The target is the flagellar hook-length control protein FliK from Micrococcales, or possibly one domain of it.

Target sequence: MSAVRTEMSLAETLNELGLLGGRTLPRFVTSVGGAGDELEVVADARAVKNLPGPLKLATRLVPAVRSRLRVESFDGGVAVLAVDASAGGLPAHKLLGLAKHRIESVLAAKGLPAGSVQIRPDARIALDVQRLLAARHPGTVVQGMSFTDGRVAVDTAA

Starting minibinder sequence: DPEIDTFDLDRFARAPGSREFARNSLEIAFLMGGDPEATRDFTRDAIRLWRREEAEREAAASQ

Folding the sequences together gives this model.
């Protein structure tokens, strides 16, 4: 059994996990970067189509959205991602709580295993990397996942 | 959708905290991957939350 560390782009990682279905990132994602253990995703909010009027107005107030993610923990094949939440105004956790079931329903409609992506309180996302990767690479054991200078490092053993 | 269509966009844009609310709402809407039904339903929920928080803030300010 040999251990391998693979560094991939975010898009490559999502495709290996079955989350993009072989596609590229949505066109509204303009960059993926970051330094050290923090991944930064920048979206051009004005490039998103089919937004209801209030969200379309929001894109004029906030034309670029920056999201920062860290892998807070990796244990038992599960990565817990911390998403940087804004302070001030309405708390991001209330909005995420309202959206949780809708997000999970969209993922379920794409055929992902139940519970493989879970929205947690306090802007956390639990990603069952082992379960998602094993569906595409049977027998592969995921030993770790981290962000490294805008890329995703995944440690595996066959 | 009447709640979305009647939401006062000019009042929202001028209200305190609207920029941060808009940022948070857009970040979360992006997680829906462009699904129009989920995005519309989230927008309605976000409008309801905004209006409740606005009313609470206004009530607190009048004390």
């Amino acid at each position: 059994m040999s251990a391998v560390r693979t560094e991939m782009s975010l898009a490559e990682t999502l495709n290996e996990l079955g989350l993009l279905g072989g596609r590229t990132l949505p066109r509204f994602v303009t960059s993926v970067g970051g330094a050290g253990d923090e991944l930064e995703v920048v979206a051009d909010a004005r490039a998103v189509k089919n937004l209801p009027g209030p969200l379309k107005l929001a894109t004029r107030l906030v034309p670029a959205v920056r999201s920062r993610l860290r892998v807070e923990s990796f244990d038992g094949g599960v990565a817990v991602l911390a998403v940087d939440a804004s302070a001030g105004g309405l708390p991001a956790h209330k909005l995420l709580g309202l959206a949780k079931h809708r997000i999970e329903s969209v993922l379920a409609a794409k055929g992902l295993p139940a519970g493989s992506v879970q929205i947690r309180p306090d802007a956390r996302i639990a990603l069952d990397v082992q379960r998602l990767l094993a569906a595409r690479h049977p027998g592969t054991v995921v030993q770790g996942m981290s962000f490294t200078d805008g890329r995703v490092a995944v440690d595996t053993a066959a | 959708d009447p709640e979305i269509d009647t939401f006062d966009l000019d009042r929202f844009a001028r209200a305190p905290g609207s920029r941060e609310f808009a940022r948070n709402s857009l970040e979360i809407a992006f997680l829906m991957g462009g699904d129009p039904e989920a995005t519309r339903d989230f927008t309605r929920d976000a409008i309801r939350l905004w209006r409740r928080e606005e009313a609470e803030r206004e009530a607190a300010a009048s004390q």

All structures and effects described here were computed, and none has been confirmed by experiment.

The first variant carried R40M, in helix 4 of the binder, where Arg40 only grazed the target's Pro52. Predicted affinity was essentially unchanged, and the starting design remained the parent, the best design so far and the basis for the next mutation. Met40 did settle against Pro52, but the binder's Ile4 lost its contact with the same proline. One nonpolar contact seems to have been traded for another.

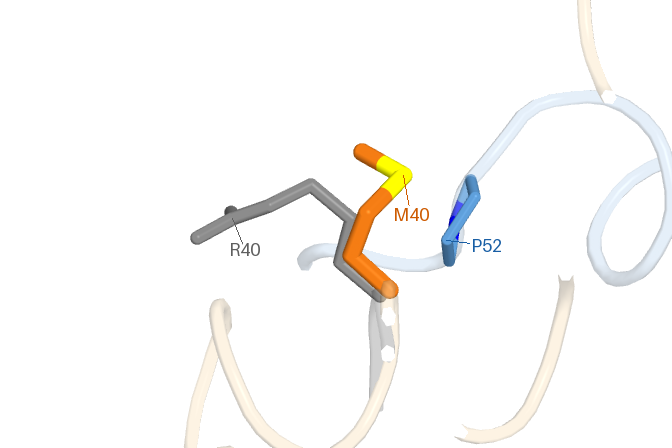
R40M beside the target's Pro52, with the old side chain in gray, the new one in orange and the target residue in blue. These views use one predicted model apiece and draw its polar contacts as dashes; a bond that most other predictions lack is treated as absent in the text.

In helix 2, the mutation A13M lengthened a binder residue that just reached the target's Leu57. The variant scored about level with the parent and was not kept. Met13 lay against the target's Leu61, and the binder's Leu26 picked up a contact with the target's Leu55. Methionine is a reasonable partner for leucine, but the added packing apparently counted for little here.

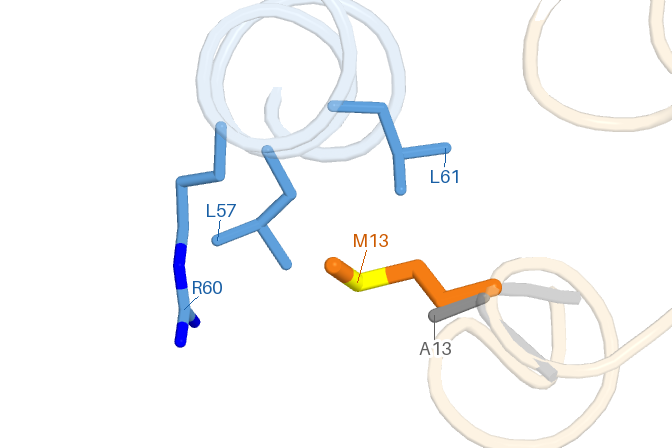
A13M with the target's Leu57, Arg60 and Leu61.

Asp45, in binder helix 4, rested on the target's Leu98 and formed a salt bridge with its Arg102. D45E, which preserves the charge and adds one methylene group, was computed to be neutral, so aspartate stayed. Glu45 still touched Leu98 but no longer paired with Arg102. This suggests that the salt bridge contributed little, perhaps because the binder's Asp41 also paired with that arginine.

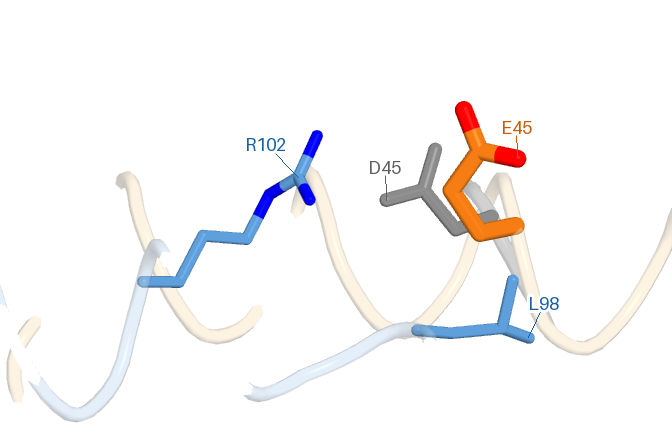
D45E with the target's Leu98 and Arg102.

F21V placed a small, branched side chain in binder helix 3, where the ring of Phe21 had leaned on the target's Leu95. Predicted affinity increased, and this variant became the parent. Val21 packed against Gly89 and Leu90 in a target loop, and the binder's Ala22 gained a contact with the target's Leu61. Several contacts disappeared, including those of binder Met32 with target Ile103 and binder Leu49 with target Leu95. Valine may have fitted the loop well in this background, although with so many shifts the gain is hard to assign to any one contact.

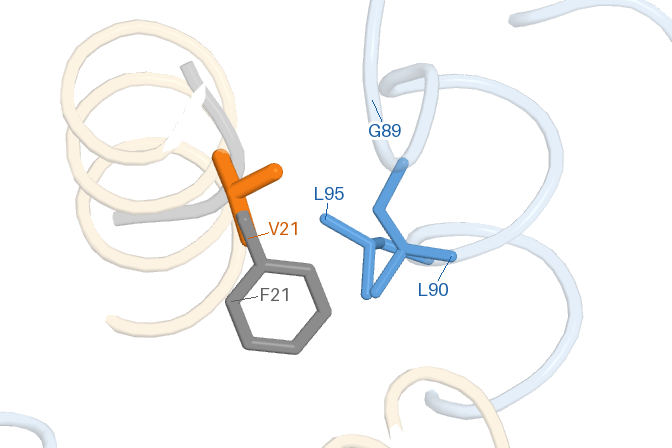
F21V with the target's Gly89, Leu90 and Leu95.

Farther along helix 3, the binder's Phe30 occupied a hydrophobic patch formed by the target's Phe28, Ala43, Ala45, Val48 and Val65. Shrinking it with F30V left predicted affinity about where it was, and the parent was retained. Val30 reached only Phe28, but new hydrogen bonds appeared elsewhere, from binder Arg23 to target Ser86 and from the backbone of binder Gly34 to target Asn50. These may have offset the lost packing, or the phenyl ring may have contributed less than its many neighbors implied.

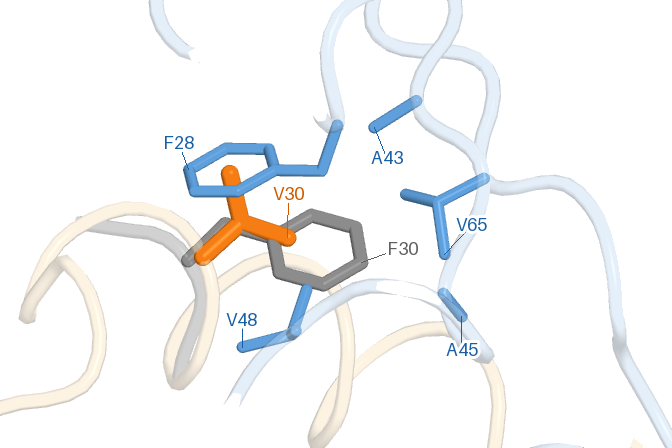
F30V with the target's Phe28, Ala43, Ala45, Val48 and Val65.

F30M replaced the same ring, on the same patch, with a long, unbranched side chain. This variant scored above the parent and took its place, carrying F21V along. Met30 touched all the target residues that phenylalanine had. Nearby, binder residues Leu26, Glu27 and Met32 gained contacts with the target's Leu55, Val65 and Ile103, respectively, while the binder's Leu9 and Ala22 lost some packing. A plausible reading is that flexible methionine covered the patch, as valine could not, while letting the helix settle more comfortably than a rigid ring did.

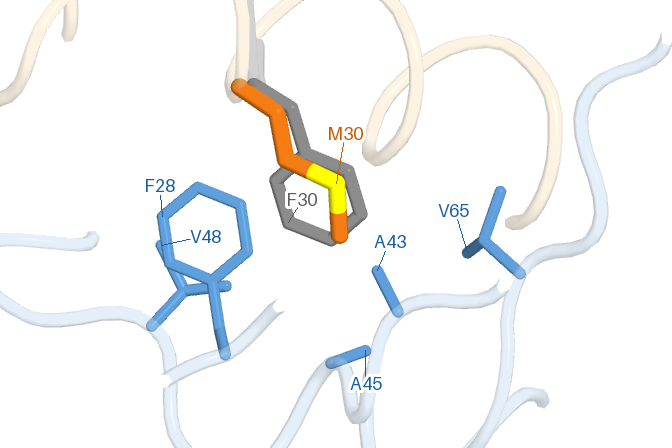
F30M with the target's Phe28, Ala43, Ala45, Val48 and Val65.

In this parent, Leu49 of binder helix 4 lay against the target's Leu90 and Leu98. The mutation L49F was computed to be unfavorable and was dropped. Phe49 contacted the target's Lys94, Leu95 and Leu98 but left Leu90. The binder's Val21, Asn24 and Glu53 also lost interactions with Gly89 or Leu90 of the target. The bulkier ring probably disturbed the fit around that loop, at a cost its new contacts did not repay.

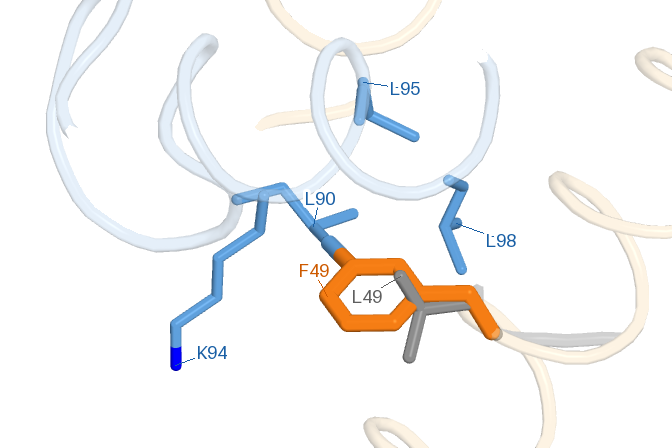
L49F with the target's Leu90, Lys94, Leu95 and Leu98.

Phe42, also in binder helix 4, sat on Leu95 and Ala99 of a target helix. With F42V, predicted affinity decreased sharply, and phenylalanine was kept. The variant could not be placed reliably on the target, so no contacts could be assigned to Val42. A small residue such as Ala99 leaves room on a helix surface for a large partner, and valine was probably too short to fill that space.

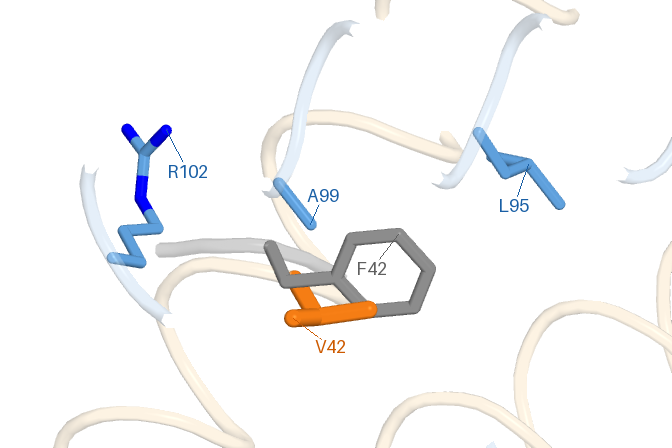
F42V with the target's Leu95, Ala99 and Arg102.

L31Q introduced a polar amide into binder helix 3, at a leucine that touched the target's Ile103. The variant scored far below the parent and was discarded. Its modelled binding position was too uncertain to interpret, but the surroundings of Leu31 in the parent were strongly hydrophobic. Glutamine would likely have had to shed water there without finding hydrogen-bond partners in return.

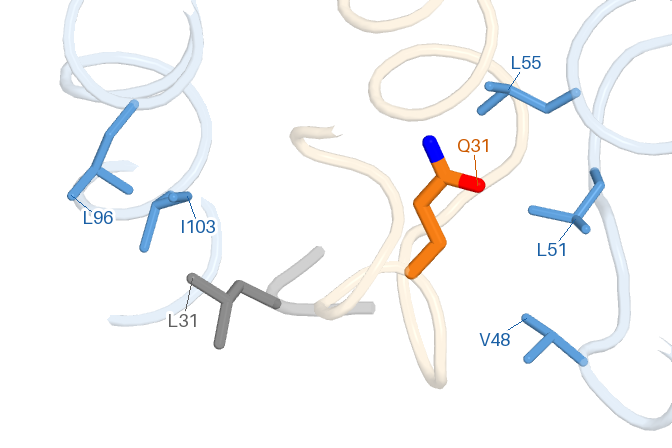
L31Q laid onto the parent's pose, with the target's Val48, Leu51, Leu55, Leu96 and Ile103.

Ala46 in binder helix 4 made only glancing contact with the target's Leu90, Leu95 and Leu98. A46W, a large increase in size, had no appreciable effect on predicted affinity and was not carried forward. Trp46 spanned the target's Pro54 and Leu90, and the binder's Leu9 and Ala22 regained some packing. However, binder Phe42 lost target Leu95, and binder Leu26 lost target Leu55. There appeared to be room for tryptophan, but with gains and losses that roughly cancelled.

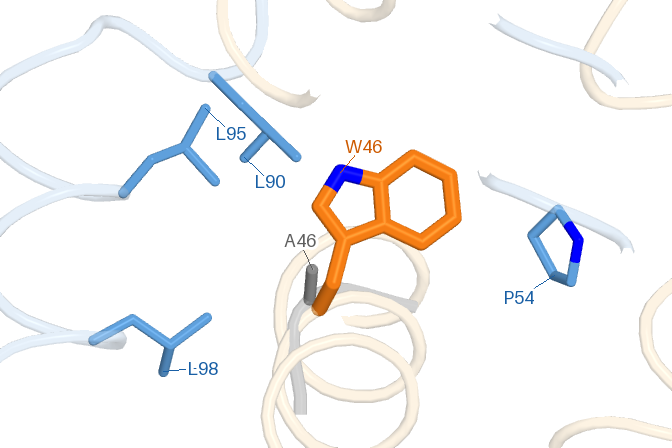
A46W with the target's Pro54, Leu90, Leu95 and Leu98.

Near the beginning of binder helix 3, Arg19 donated a hydrogen bond to the backbone of the target's Leu61. R19Q decreased predicted affinity, so arginine stayed. Gln19 merely brushed the target's Leu61 and Val62, and the hydrogen bond was gone. Glutamine can also donate hydrogen bonds, but it is shorter and uncharged, and it probably lacked the reach to engage that backbone carbonyl.

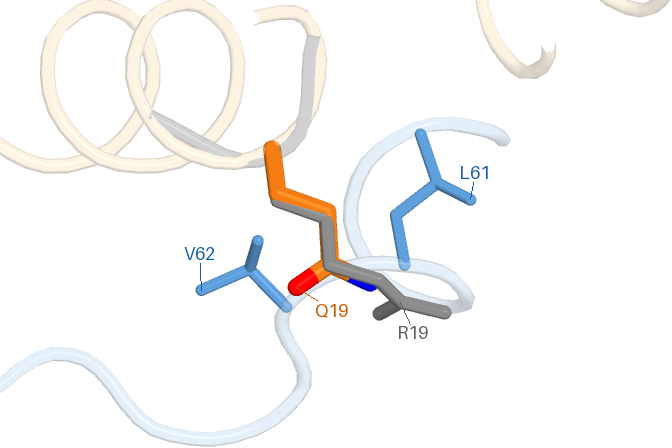
R19Q with the target's Leu61 and Val62.

F7Y added a hydroxyl group to Phe7, which lay in the loop between binder helices 1 and 2 and rested against the target's Pro54. The mutation was computed to be strongly unfavorable and was rejected. Tyr7 made no consistent contact with the target. The hydroxyl may have been crowded or poorly solvated where the ring normally sat, though the contacts alone do not explain so large an effect.

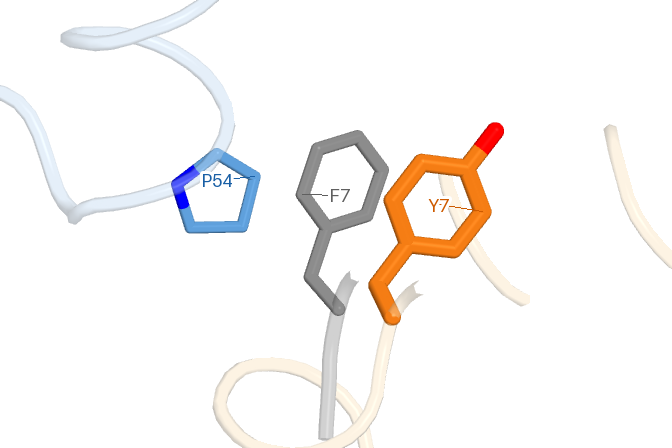
F7Y with the target's Pro54.

F42D returned to the binder phenylalanine that covered the target's Leu95 and Ala99, this time substituting a short, negatively charged side chain. The variant scored far below the parent, which was again retained. As with valine, no dependable model of the complex emerged. Burying a carboxylate against nonpolar residues is expected to be costly, but since uncharged valine also fared badly, the simplest shared explanation is the loss of the large hydrophobic ring.

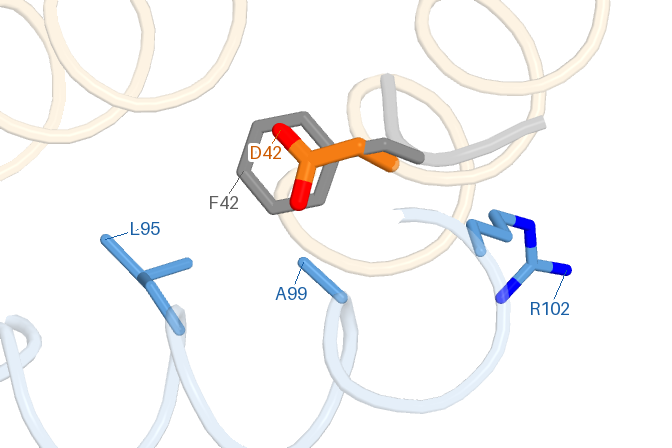
F42D laid onto the parent's pose, with the target's Leu95, Ala99 and Arg102.

Asn24, in binder helix 3, hydrogen-bonded to the backbone of the target's Leu90 and touched its Ala92. When N24V made this position nonpolar, predicted affinity decreased, and the mutation was left behind. Val24 packed against the target's Ala92 and Leu95, but its side chain could form no hydrogen bond. The binder's Arg23 also lost its bond to the backbone of target Arg66. Although some packing was gained elsewhere, it apparently could not replace these polar links to the target's main chain.

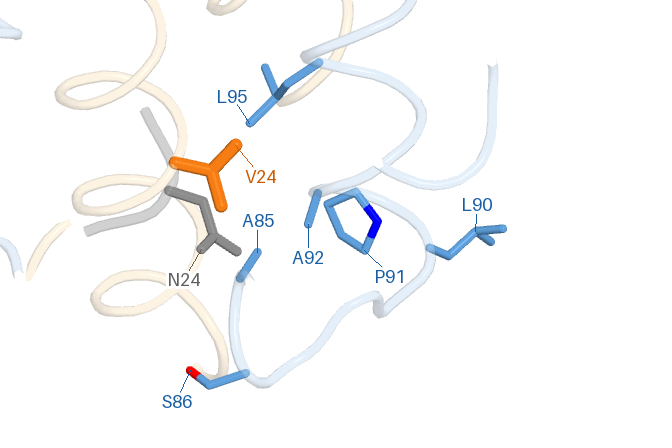
N24V with the target's Ala85, Ser86, Leu90, Pro91, Ala92 and Leu95.

L9F enlarged a residue in binder helix 2 that was in contact with the target's Leu57. The change was computed to be favorable, and it joined F21V and F30M in a new parent. Phe9 kept Leu57 and extended to Ala58 and Leu61 on the same target helix, while the binder's Glu20 gained contacts with the target's Ser86 and Gly88. The broad ring probably covered this nonpolar face more fully than leucine had, and it did so without displacing other contacts.

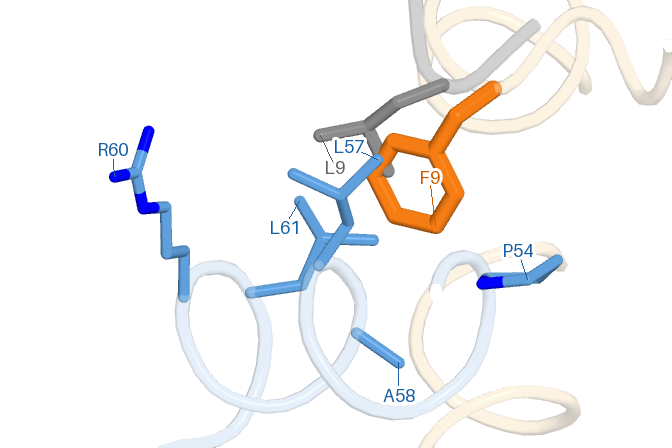
L9F with the target's Pro54, Leu57, Ala58, Arg60 and Leu61.

V21F restored the starting residue at a position in binder helix 3 where valine lay against the target's Gly89 and Leu90. The variant scored about the same as the parent, so Val21 remained. Phe21 contacted the target's Pro91 and Leu95, and binder Leu49 gained target Lys94 and Leu95. In exchange, the binder's Glu20 and Asn24 lost interactions around the target's Ser86. Valine's earlier advantage was thus not evident once Met30 and Phe9 were present, which suggests that the preference at this position depended on the rest of the binder.

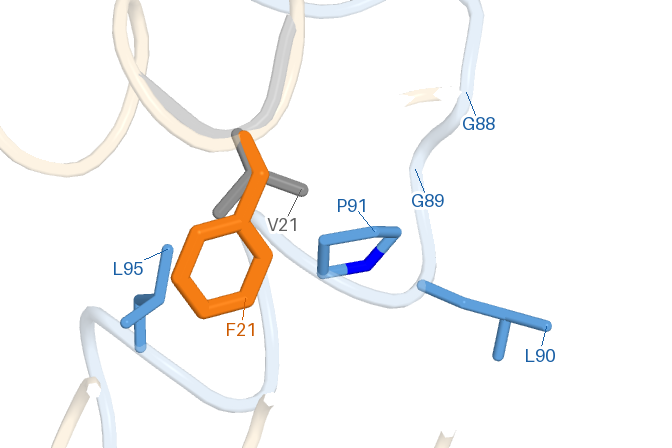
V21F with the target's Gly88, Gly89, Leu90, Pro91 and Leu95.

F9W put a larger aromatic group in binder helix 2, where Phe9 covered the target's Leu57, Ala58 and Leu61. Predicted affinity hardly moved, and phenylalanine was kept. Trp9 touched the same residues, while the binder's Ala13 lost its contact with Leu61. Either aromatic side chain seemed able to cover this surface, with nothing more to be gained from a second ring.

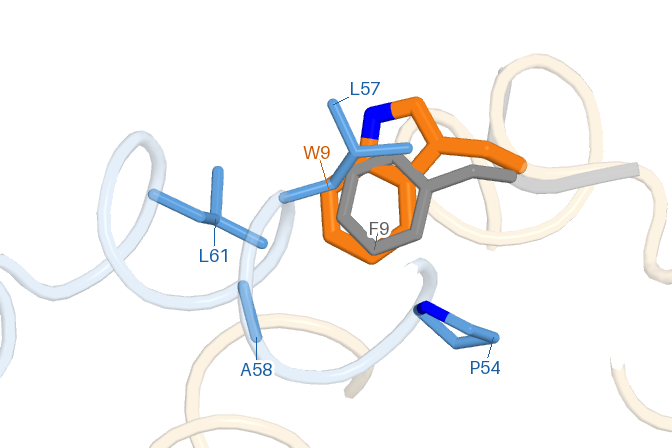
F9W with the target's Pro54, Leu57, Ala58 and Leu61.

The best design overall combined L9F, F21V and F30M. It scored far above the starting design, and its interface was predicted with confidence.

Final minibinder sequence: DPEIDTFDFDRFARAPGSREVARNSLEIAMLMGGDPEATRDFTRDAIRLWRREEAEREAAASQ

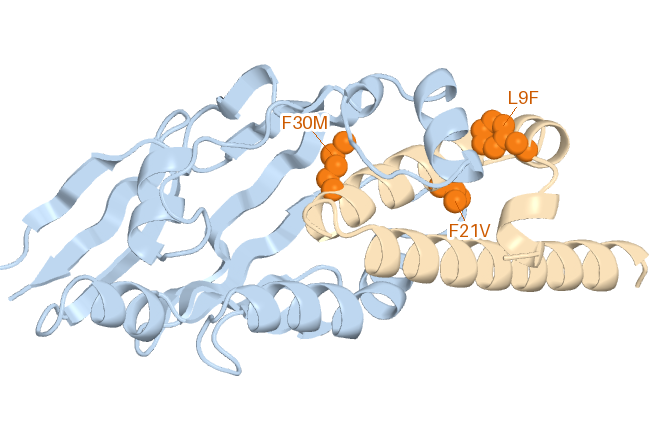
The final complex, with the target in pale blue, the binder in pale orange and the side chains that differ from the start as orange spheres.

Taken together, the predictions favored a binder that meets FliK with a largely hydrophobic face on helices 3 and 4, supported by helix 2 and the loop before it. The most sensitive binder positions tested were Phe42 against the target's Leu95 and Ala99, Leu31 against its Ile103, and Phe7 against its Pro54. These appeared to need, respectively, a large hydrophobic group, a nonpolar side chain and a ring without a hydroxyl. An aromatic residue at binder position 9 suited the target's Leu57, Ala58 and Leu61, and flexible methionine at position 30 did best on the patch around its Phe28. Among the binder's polar residues, the predictions favored Arg19 and Asn24, both able to hydrogen-bond to the target's backbone. Position 21 accepted valine or phenylalanine in the final background.

The computed results argued against shrinking the binder's Phe42, adding polarity at positions 7 or 31, giving up the hydrogen bonds at 19 and 24, or replacing Leu49 with phenylalanine beside the target's Leu90 loop. The mutations tried at binder positions 13, 40, 45 and 46 were tolerated but brought no predicted gain, even where they added contacts.